The target is a lipoyl-binding domain-containing protein from Thermus.

Target sequence: MALKPILMPQLGLTMEEGTFQGFLKGVGEAFRKGEPLFQVETDKALVAVEAEADGVLKEVLAEVGRTYPVGAVLGRYEEVKG

Starting antibody Fv, with heavy (H:) and light (L:) chains each numbered sequentially: VH: QVQLQESGPGLVKPSETLSLTCTVSGFSVSWHRLHWVRQAPGKGLEWLGVITTKGVITYNTPFTSRLTISVDTSKNQFSLKLSSVTAADTAVYYCARVEAAALDHWGQGTLVTVSS VL: EIVLTQSPDFQSVTPKEKVTITCRASQSVHNLLHWYQQKPDQSPKLLIKHASTLMSGIPSRFSGSGSGTDFTLTINSLEAEDAATYYCQQLYTSEATFGQGTKLEIK

A model of the two together, with the target as the first chain:
Amino acid sequence: MALKPILMPQLGLTMEEGTFQGFLKGVGEAFRKGEPLFQVETDKALVAVEAEADGVLKEVLAEVGRTYPVGAVLGRYEEVKG
Amino acid sequence: QVQLQESGPGLVKPSETLSLTCTVSGFSVSWHRLHWVRQAPGKGLEWLGVITTKGVITYNTPFTSRLTISVDTSKNQFSLKLSSVTAADTAVYYCARVEAAALDHWGQGTLVTVSS
Amino acid sequence: EIVLTQSPDFQSVTPKEKVTITCRASQSVHNLLHWYQQKPDQSPKLLIKHASTLMSGIPSRFSGSGSGTDFTLTINSLEAEDAATYYCQQLYTSEATFGQGTKLEIK
């Protein structure tokens, strides 16, 4: 089963990196599109990043408190249709 | 085992500086966002401020001129100083950590009385 | 600034009855709204995170619901040990905000 990546988003025009503040779900927990899935701290704000699809969190690759560049893989999820 | 414990003088004179330390175990102060919260006798919980994993501090607005939060990673501690205290600052002071955007563990709290 | 308003401020309740406590946020906090129980002379204890997720070790008579701005904590069949003050709190923003609290007494 192919898992989809969860990437460090670009949250501002000049943002090059962000600090990962953790997933809001545990591995094996389901989430819905639009639900806050993880938080990122930028130099200006704490941002709750919403899930782009319904899914189940499968892998956590990022460490809380570490800084990652935009596009870094923070984890992976299994998309759930319908 | 995750633990947080506040320590410091229980009595502080008006106009002086209240100084407290939160000592943590079972995790590093650098792994979690950490908050100070207080509660005046018979009153609700009042947020004071937060220190992030990167050492960035945000204070509750009424306290910005009097409050200093700091961290000492080598001792696994973070601290609070509140200057120019009055009787209104008498409260139980709590430290707490963030996990998954919630305050999942709190210290036992320490009562600080501001009195002559 | 986000303001959380709880209702009621105080309630005296008979054991085994259902208790409902509400929390209203002045703006959306999505599901990043949490409930804490505080017994006299104790620190707050996290009961429910993310509006509806019951913490490990918390009795199943506690439940939470809501999203956005309107949230409810429910205690189904109240026990004497549930006499406490209950707070809602948000961490959608970096600044924590607490409701004013709801004190429950058991008749």

Every structure and binding effect described here is a computed prediction, and none has been measured.

## Step 1: L:H50M

L:H50, in CDR-L2, rests against target L24 and hydrogen-bonds to its backbone. Changing it to methionine is predicted to diminish binding sharply, so the starting design remains the current lead. The variant cannot be placed reliably on the target. Methionine cannot replace histidine's hydrogen bonding or its flat ring, and either may matter.

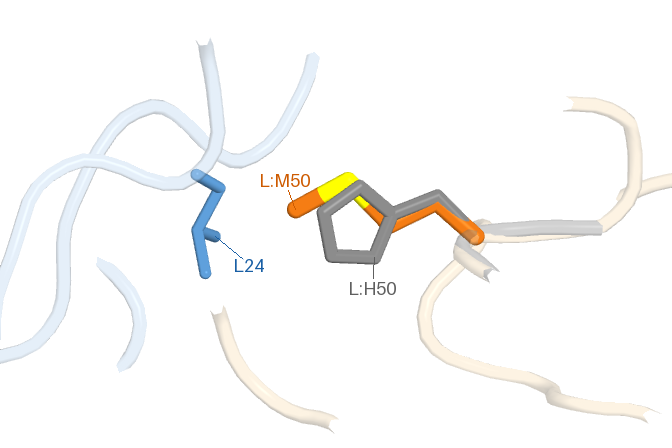
L:H50M laid onto the earlier design's pose beside target L24, with the old side chain gray, the new one orange and the target blue. Only one of the repeated predictions is pictured each time, with dashes for its possible hydrogen bonds; the text follows the consensus of the predictions, so the two can differ.

## Step 2: L:L32V and L:H50N

L:L32, in CDR-L1, lies against target L24 and P36, sharing the first of these with L:H50. Together, L:L32V and L:H50N are predicted to diminish binding, and both are dropped. No dependable binding geometry emerges. The shorter side chains may cover this hydrophobic patch poorly, though their effects cannot be separated.

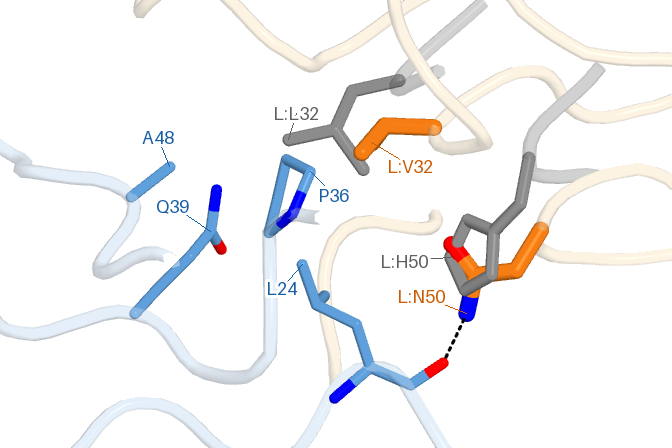
L:L32V and L:H50N with target L24, P36, Q39 and A48.

## Step 3: L:L91G

In CDR-L3, L:L91 uses its backbone to hydrogen-bond to target Q39. Removing its side chain is predicted to boost binding, and L:L91G joins the current lead. Glycine keeps that bond, while L:S94 eases away from target L46. No new contact explains the gain, but glycine may relieve crowding or let the loop bend more comfortably.

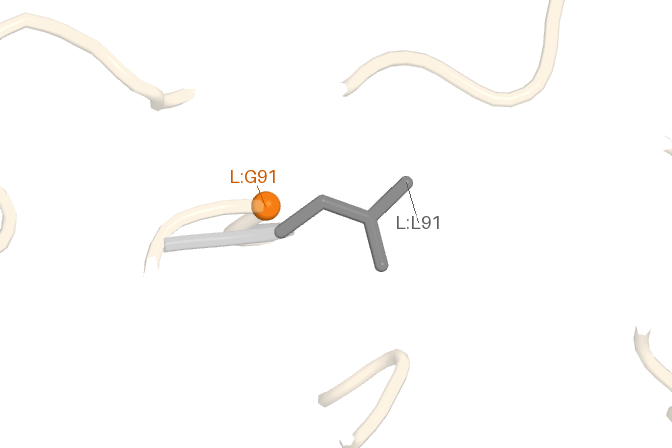
A close-up of L:L91G.

## Step 4: L:G91D

The same position, still bonded through its backbone to target Q39, now receives aspartate. Predicted binding is greatly diminished, and glycine stays. The modelled complex is too uncertain to give contacts. Since glycine outperforms both leucine and aspartate, the loop probably benefits from having no side chain here.

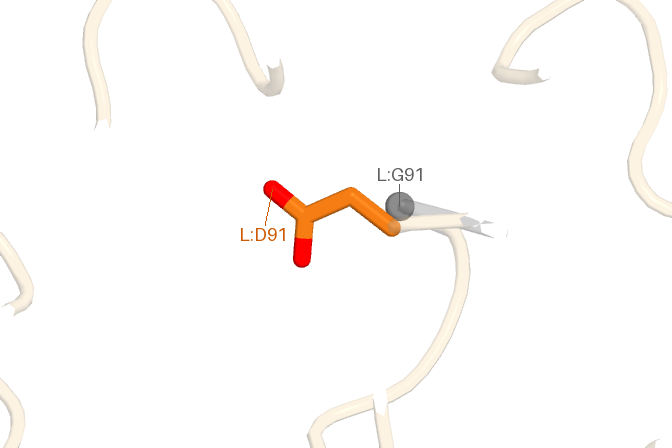
A close-up of L:G91D.

## Step 5: H:A100Q and L:H30S

H:A100, in CDR-H3, meets target L24, while L:H30, in CDR-L1, sits against target P36 and hydrogen-bonds to target E50. The two mutations are predicted to boost binding and are carried forward. Glutamine keeps the L24 contact, and serine keeps P36 but gives up E50. Glutamine may cover more surface than alanine, but the contacts do not reveal which mutation helps.

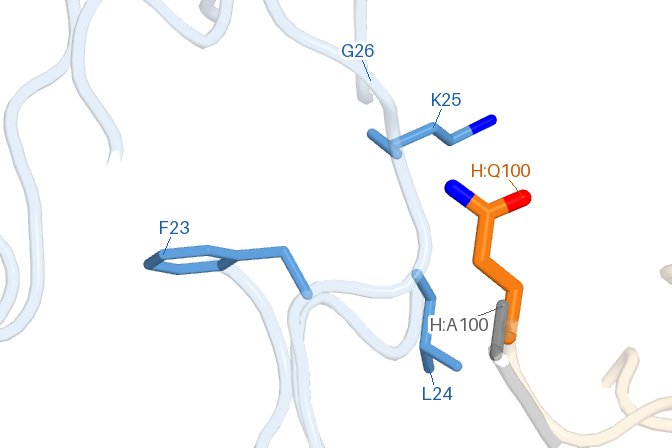
H:A100Q beside target F23, L24, K25 and G26.

## Step 6: L:S30F and L:L32F

Both L:S30 and L:L32 touch target P36, and the leucine also reaches target L24. Making both phenylalanine is predicted to diminish binding severely, leaving the current lead unchanged. The variant has no trustworthy placement on the target. Two large rings may be more than this part of CDR-L1 can accommodate, even against a hydrophobic surface.

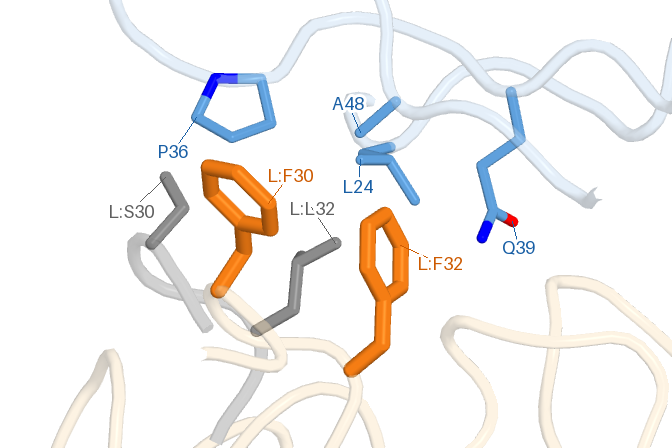
L:S30F and L:L32F with target L24, P36, Q39 and A48.

## Step 7: H:R33Q and L:T93Q

H:R33, in CDR-H1, forms a salt bridge with target E41 and leans on target Q21, whereas L:T93, in CDR-L3, only grazes target L46. With glutamine at both positions, predicted binding is diminished, and neither mutation is kept. H:Q33 merely brushes Q21 and L46, and L:Q93 stays as peripheral as threonine. The lost salt bridge is the likeliest cause, although H:R33Q is not tested alone.

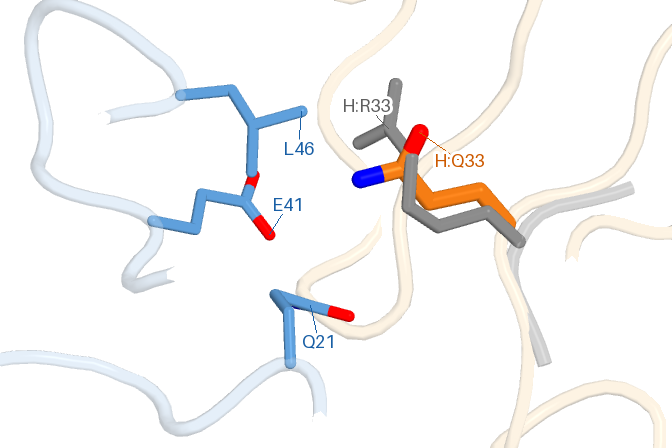
H:R33Q among target Q21, E41 and L46.

## Step 8: L:S94W

L:S94, in CDR-L3, has only a faint contact with target L46. Tryptophan is predicted to leave binding about the same, so serine stays. The new ring presses against target E41 and L46, and H:R33 trades its packing against target Q21 for hydrogen bonds to Q21 and Q39. Meanwhile, H:T52 and H:T53 lose their packing against target E41 and G65, respectively. The gains and losses may simply cancel.

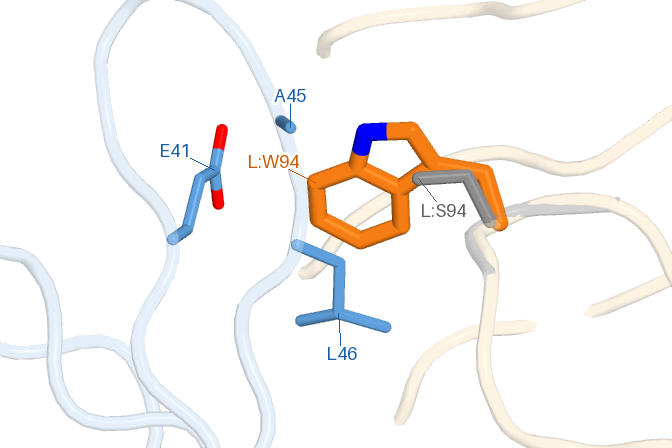
L:S94W with target E41, A45 and L46.

## Step 9: L:N31T and L:Y92I

L:N31, in CDR-L1, hydrogen-bonds to target E35, and L:Y92, in CDR-L3, covers target A48. This pair of mutations is predicted to diminish binding and is set aside. Both replacements make only glancing contacts, and H:T53 loses its hydrogen bond to target Q21. Threonine and isoleucine branch close to the backbone and probably lack the reach of the amide and ring they replace.

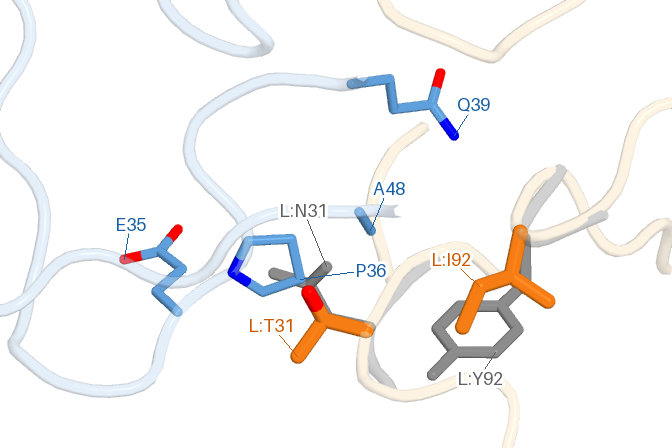
L:N31T and L:Y92I with target E35, P36, Q39 and A48.

## Step 10: H:K54S

H:K54, in CDR-H2, lies along target T19. Shortening it to serine is predicted to boost binding, and the variant becomes the current lead. Serine hydrogen-bonds to target E41, and H:R33 gains a hydrogen bond to target Q39. Lysine makes no salt bridge with E41 despite its charge, so a small, well-placed hydroxyl seems the better partner.

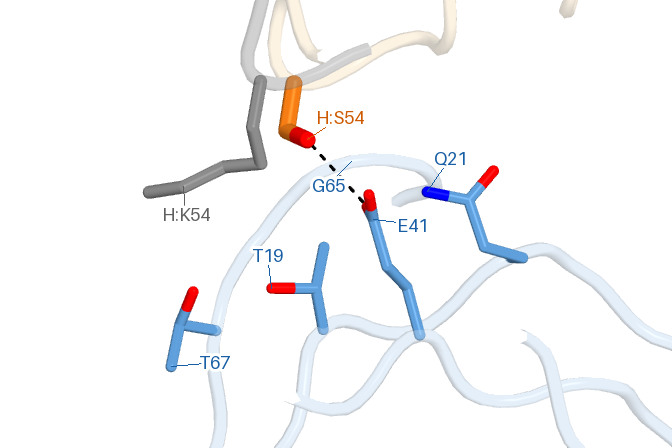
H:K54S with target T19, Q21, E41, G65 and T67.

## Step 11: H:S54T and H:Q100N

H:S54 holds that bond to target E41, while H:Q100 rests against target L24 and K25. H:S54T adds a methyl group and H:Q100N removes a methylene. Together they are predicted to diminish binding steeply, and both are discarded. Threonine only skims target T19 and E41, asparagine only skims target F23 and L24, and H:R33 loses its bond to target Q39. One or both sites apparently need a precise fit. Length alone cannot explain position 100, where the smaller alanine does pack against L24.

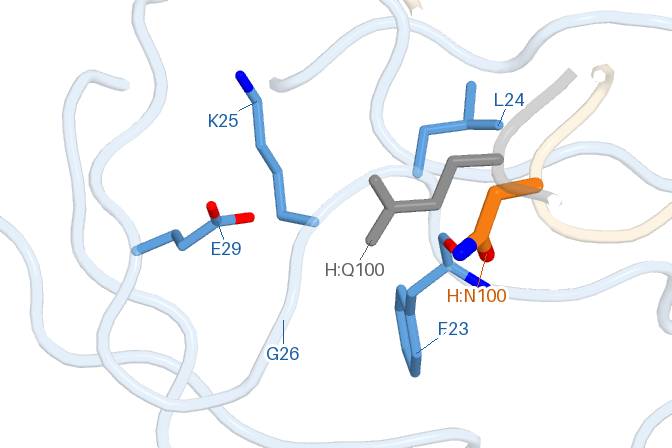
H:Q100N near target F23, L24, K25, G26 and E29.

## Step 12: H:W31K and H:V56R

H:W31, in CDR-H1, scarcely reaches target V64, and H:V56, in CDR-H2, sits against target E41. The two basic replacements are predicted to boost binding, and both enter the current lead. Lysine forms a salt bridge with target E63. Arginine keeps the E41 contact and hydrogen-bonds to the backbone of target T42 and D43. Long, positive side chains plausibly suit these acidic surroundings, and either or both could supply the gain.

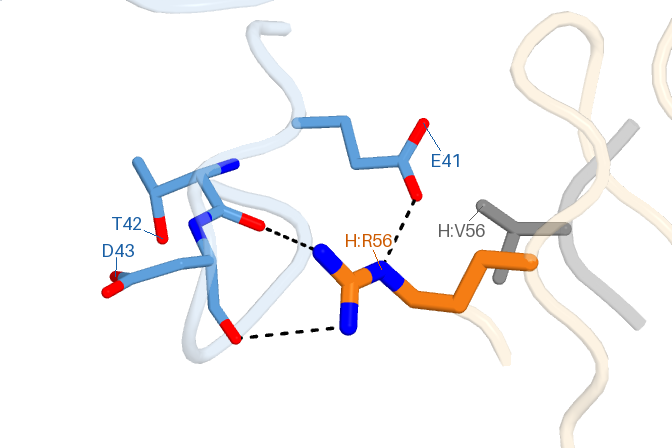
H:V56R beside target E41, T42 and D43.

## Step 13: H:R56K and L:S30A

H:R56 spans target E41 to D43, and L:S30 touches target P36. With lysine and alanine in their places, predicted binding is essentially unchanged, and the current lead stands. Both keep their packing, but arginine's hydrogen bonds disappear, as does the packing of L:N31 against P36. Those bonds may therefore be dispensable, unless alanine offsets their loss.

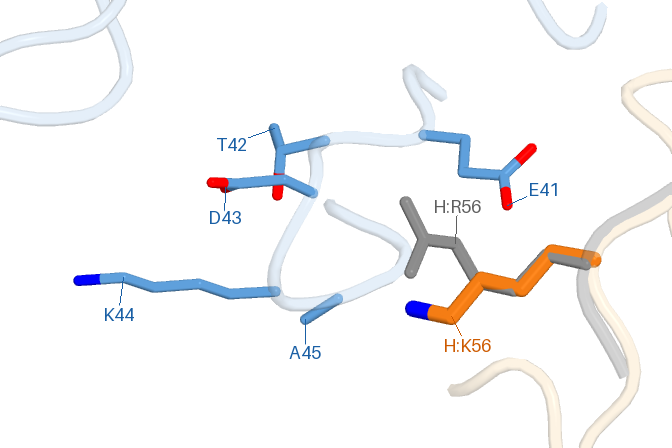
H:R56K with target residues E41 through A45.

## Step 14: L:S30R and L:S94I

In the current lead, L:S30 and L:S94 sit against target P36 and L46, respectively. Enlarging them to arginine and isoleucine makes little difference to predicted binding, so both serines remain. Both contacts persist, arginine adds a salt bridge to target E50, and H:R33 gains a hydrogen bond to target Q21, while L:N31 slips off P36. The new salt bridge may only just repay the cost of taking its charges out of water.

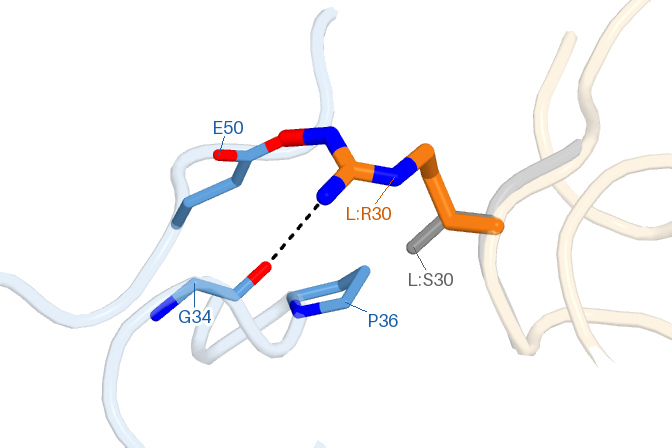
L:S30R with target G34, P36 and E50.

## Step 15: H:T53I

H:T53, in CDR-H2, hydrogen-bonds to target Q21. Binding is predicted to hold roughly steady with isoleucine, and the mutation is not adopted. Isoleucine nestles against Q21 instead, which suggests that packing can stand in for this hydrogen bond.

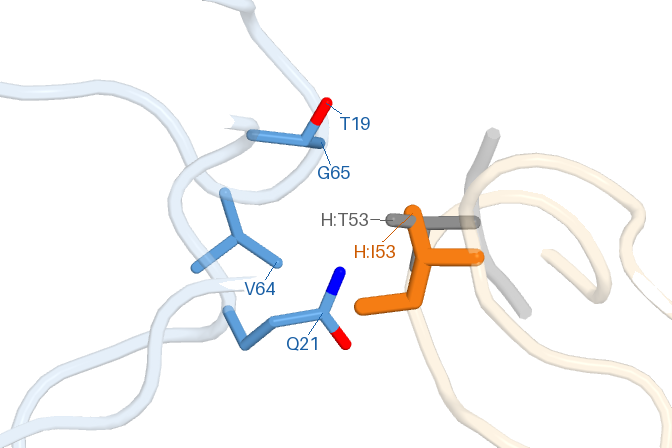
H:T53I among target T19, Q21, V64 and G65.

## What the predictions favor

The best design overall comes from step 12 and carries H:W31K, H:K54S, H:V56R, H:A100Q, L:H30S and L:L91G. It is predicted to bind far better than the start, and its interface is modelled with confidence.

Its sequence: VH: QVQLQESGPGLVKPSETLSLTCTVSGFSVSKHRLHWVRQAPGKGLEWLGVITTSGRITYNTPFTSRLTISVDTSKNQFSLKLSSVTAADTAVYYCARVEQAALDHWGQGTLVTVSS VL: EIVLTQSPDFQSVTPKEKVTITCRASQSVSNLLHWYQQKPDQSPKLLIKHASTLMSGIPSRFSGSGSGTDFTLTINSLEAEDAATYYCQQGYTSEATFGQGTKLEIK

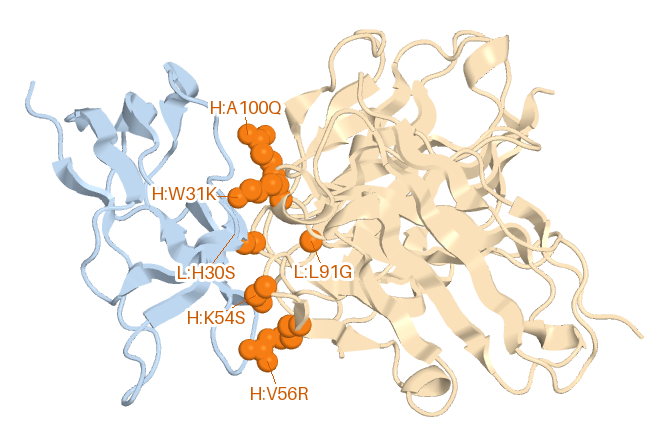
The whole final complex, with the target pale blue, the binder pale orange and side chains that differ from the start as orange spheres.

Around target Q39 and E41, the predictions favor hydrogen-bond donors: arginine at H:33, threonine at H:52 and a small serine at H:54. They also favor a long, basic side chain at H:56, together with lysine at H:31 facing target E63.

Around target L24 and P36, they favor a close fit from leucine at L:32, histidine at L:50 and glutamine at H:100. Asparagine at L:31 and tyrosine at L:92 extend the interface to target E35 and A48, and L:91, which bonds through its backbone, does best as glycine.

Positions L:30, L:94 and H:53 appear more tolerant, and extra contacts there need not boost predicted binding. The changes to avoid are methionine at L:50, aspartate at L:91 and paired phenylalanines in CDR-L1. Paired mutations also argue against removing the charge at H:33, shrinking L:32 and L:50, or assuming that near-identical side chains will serve at H:54 and H:100.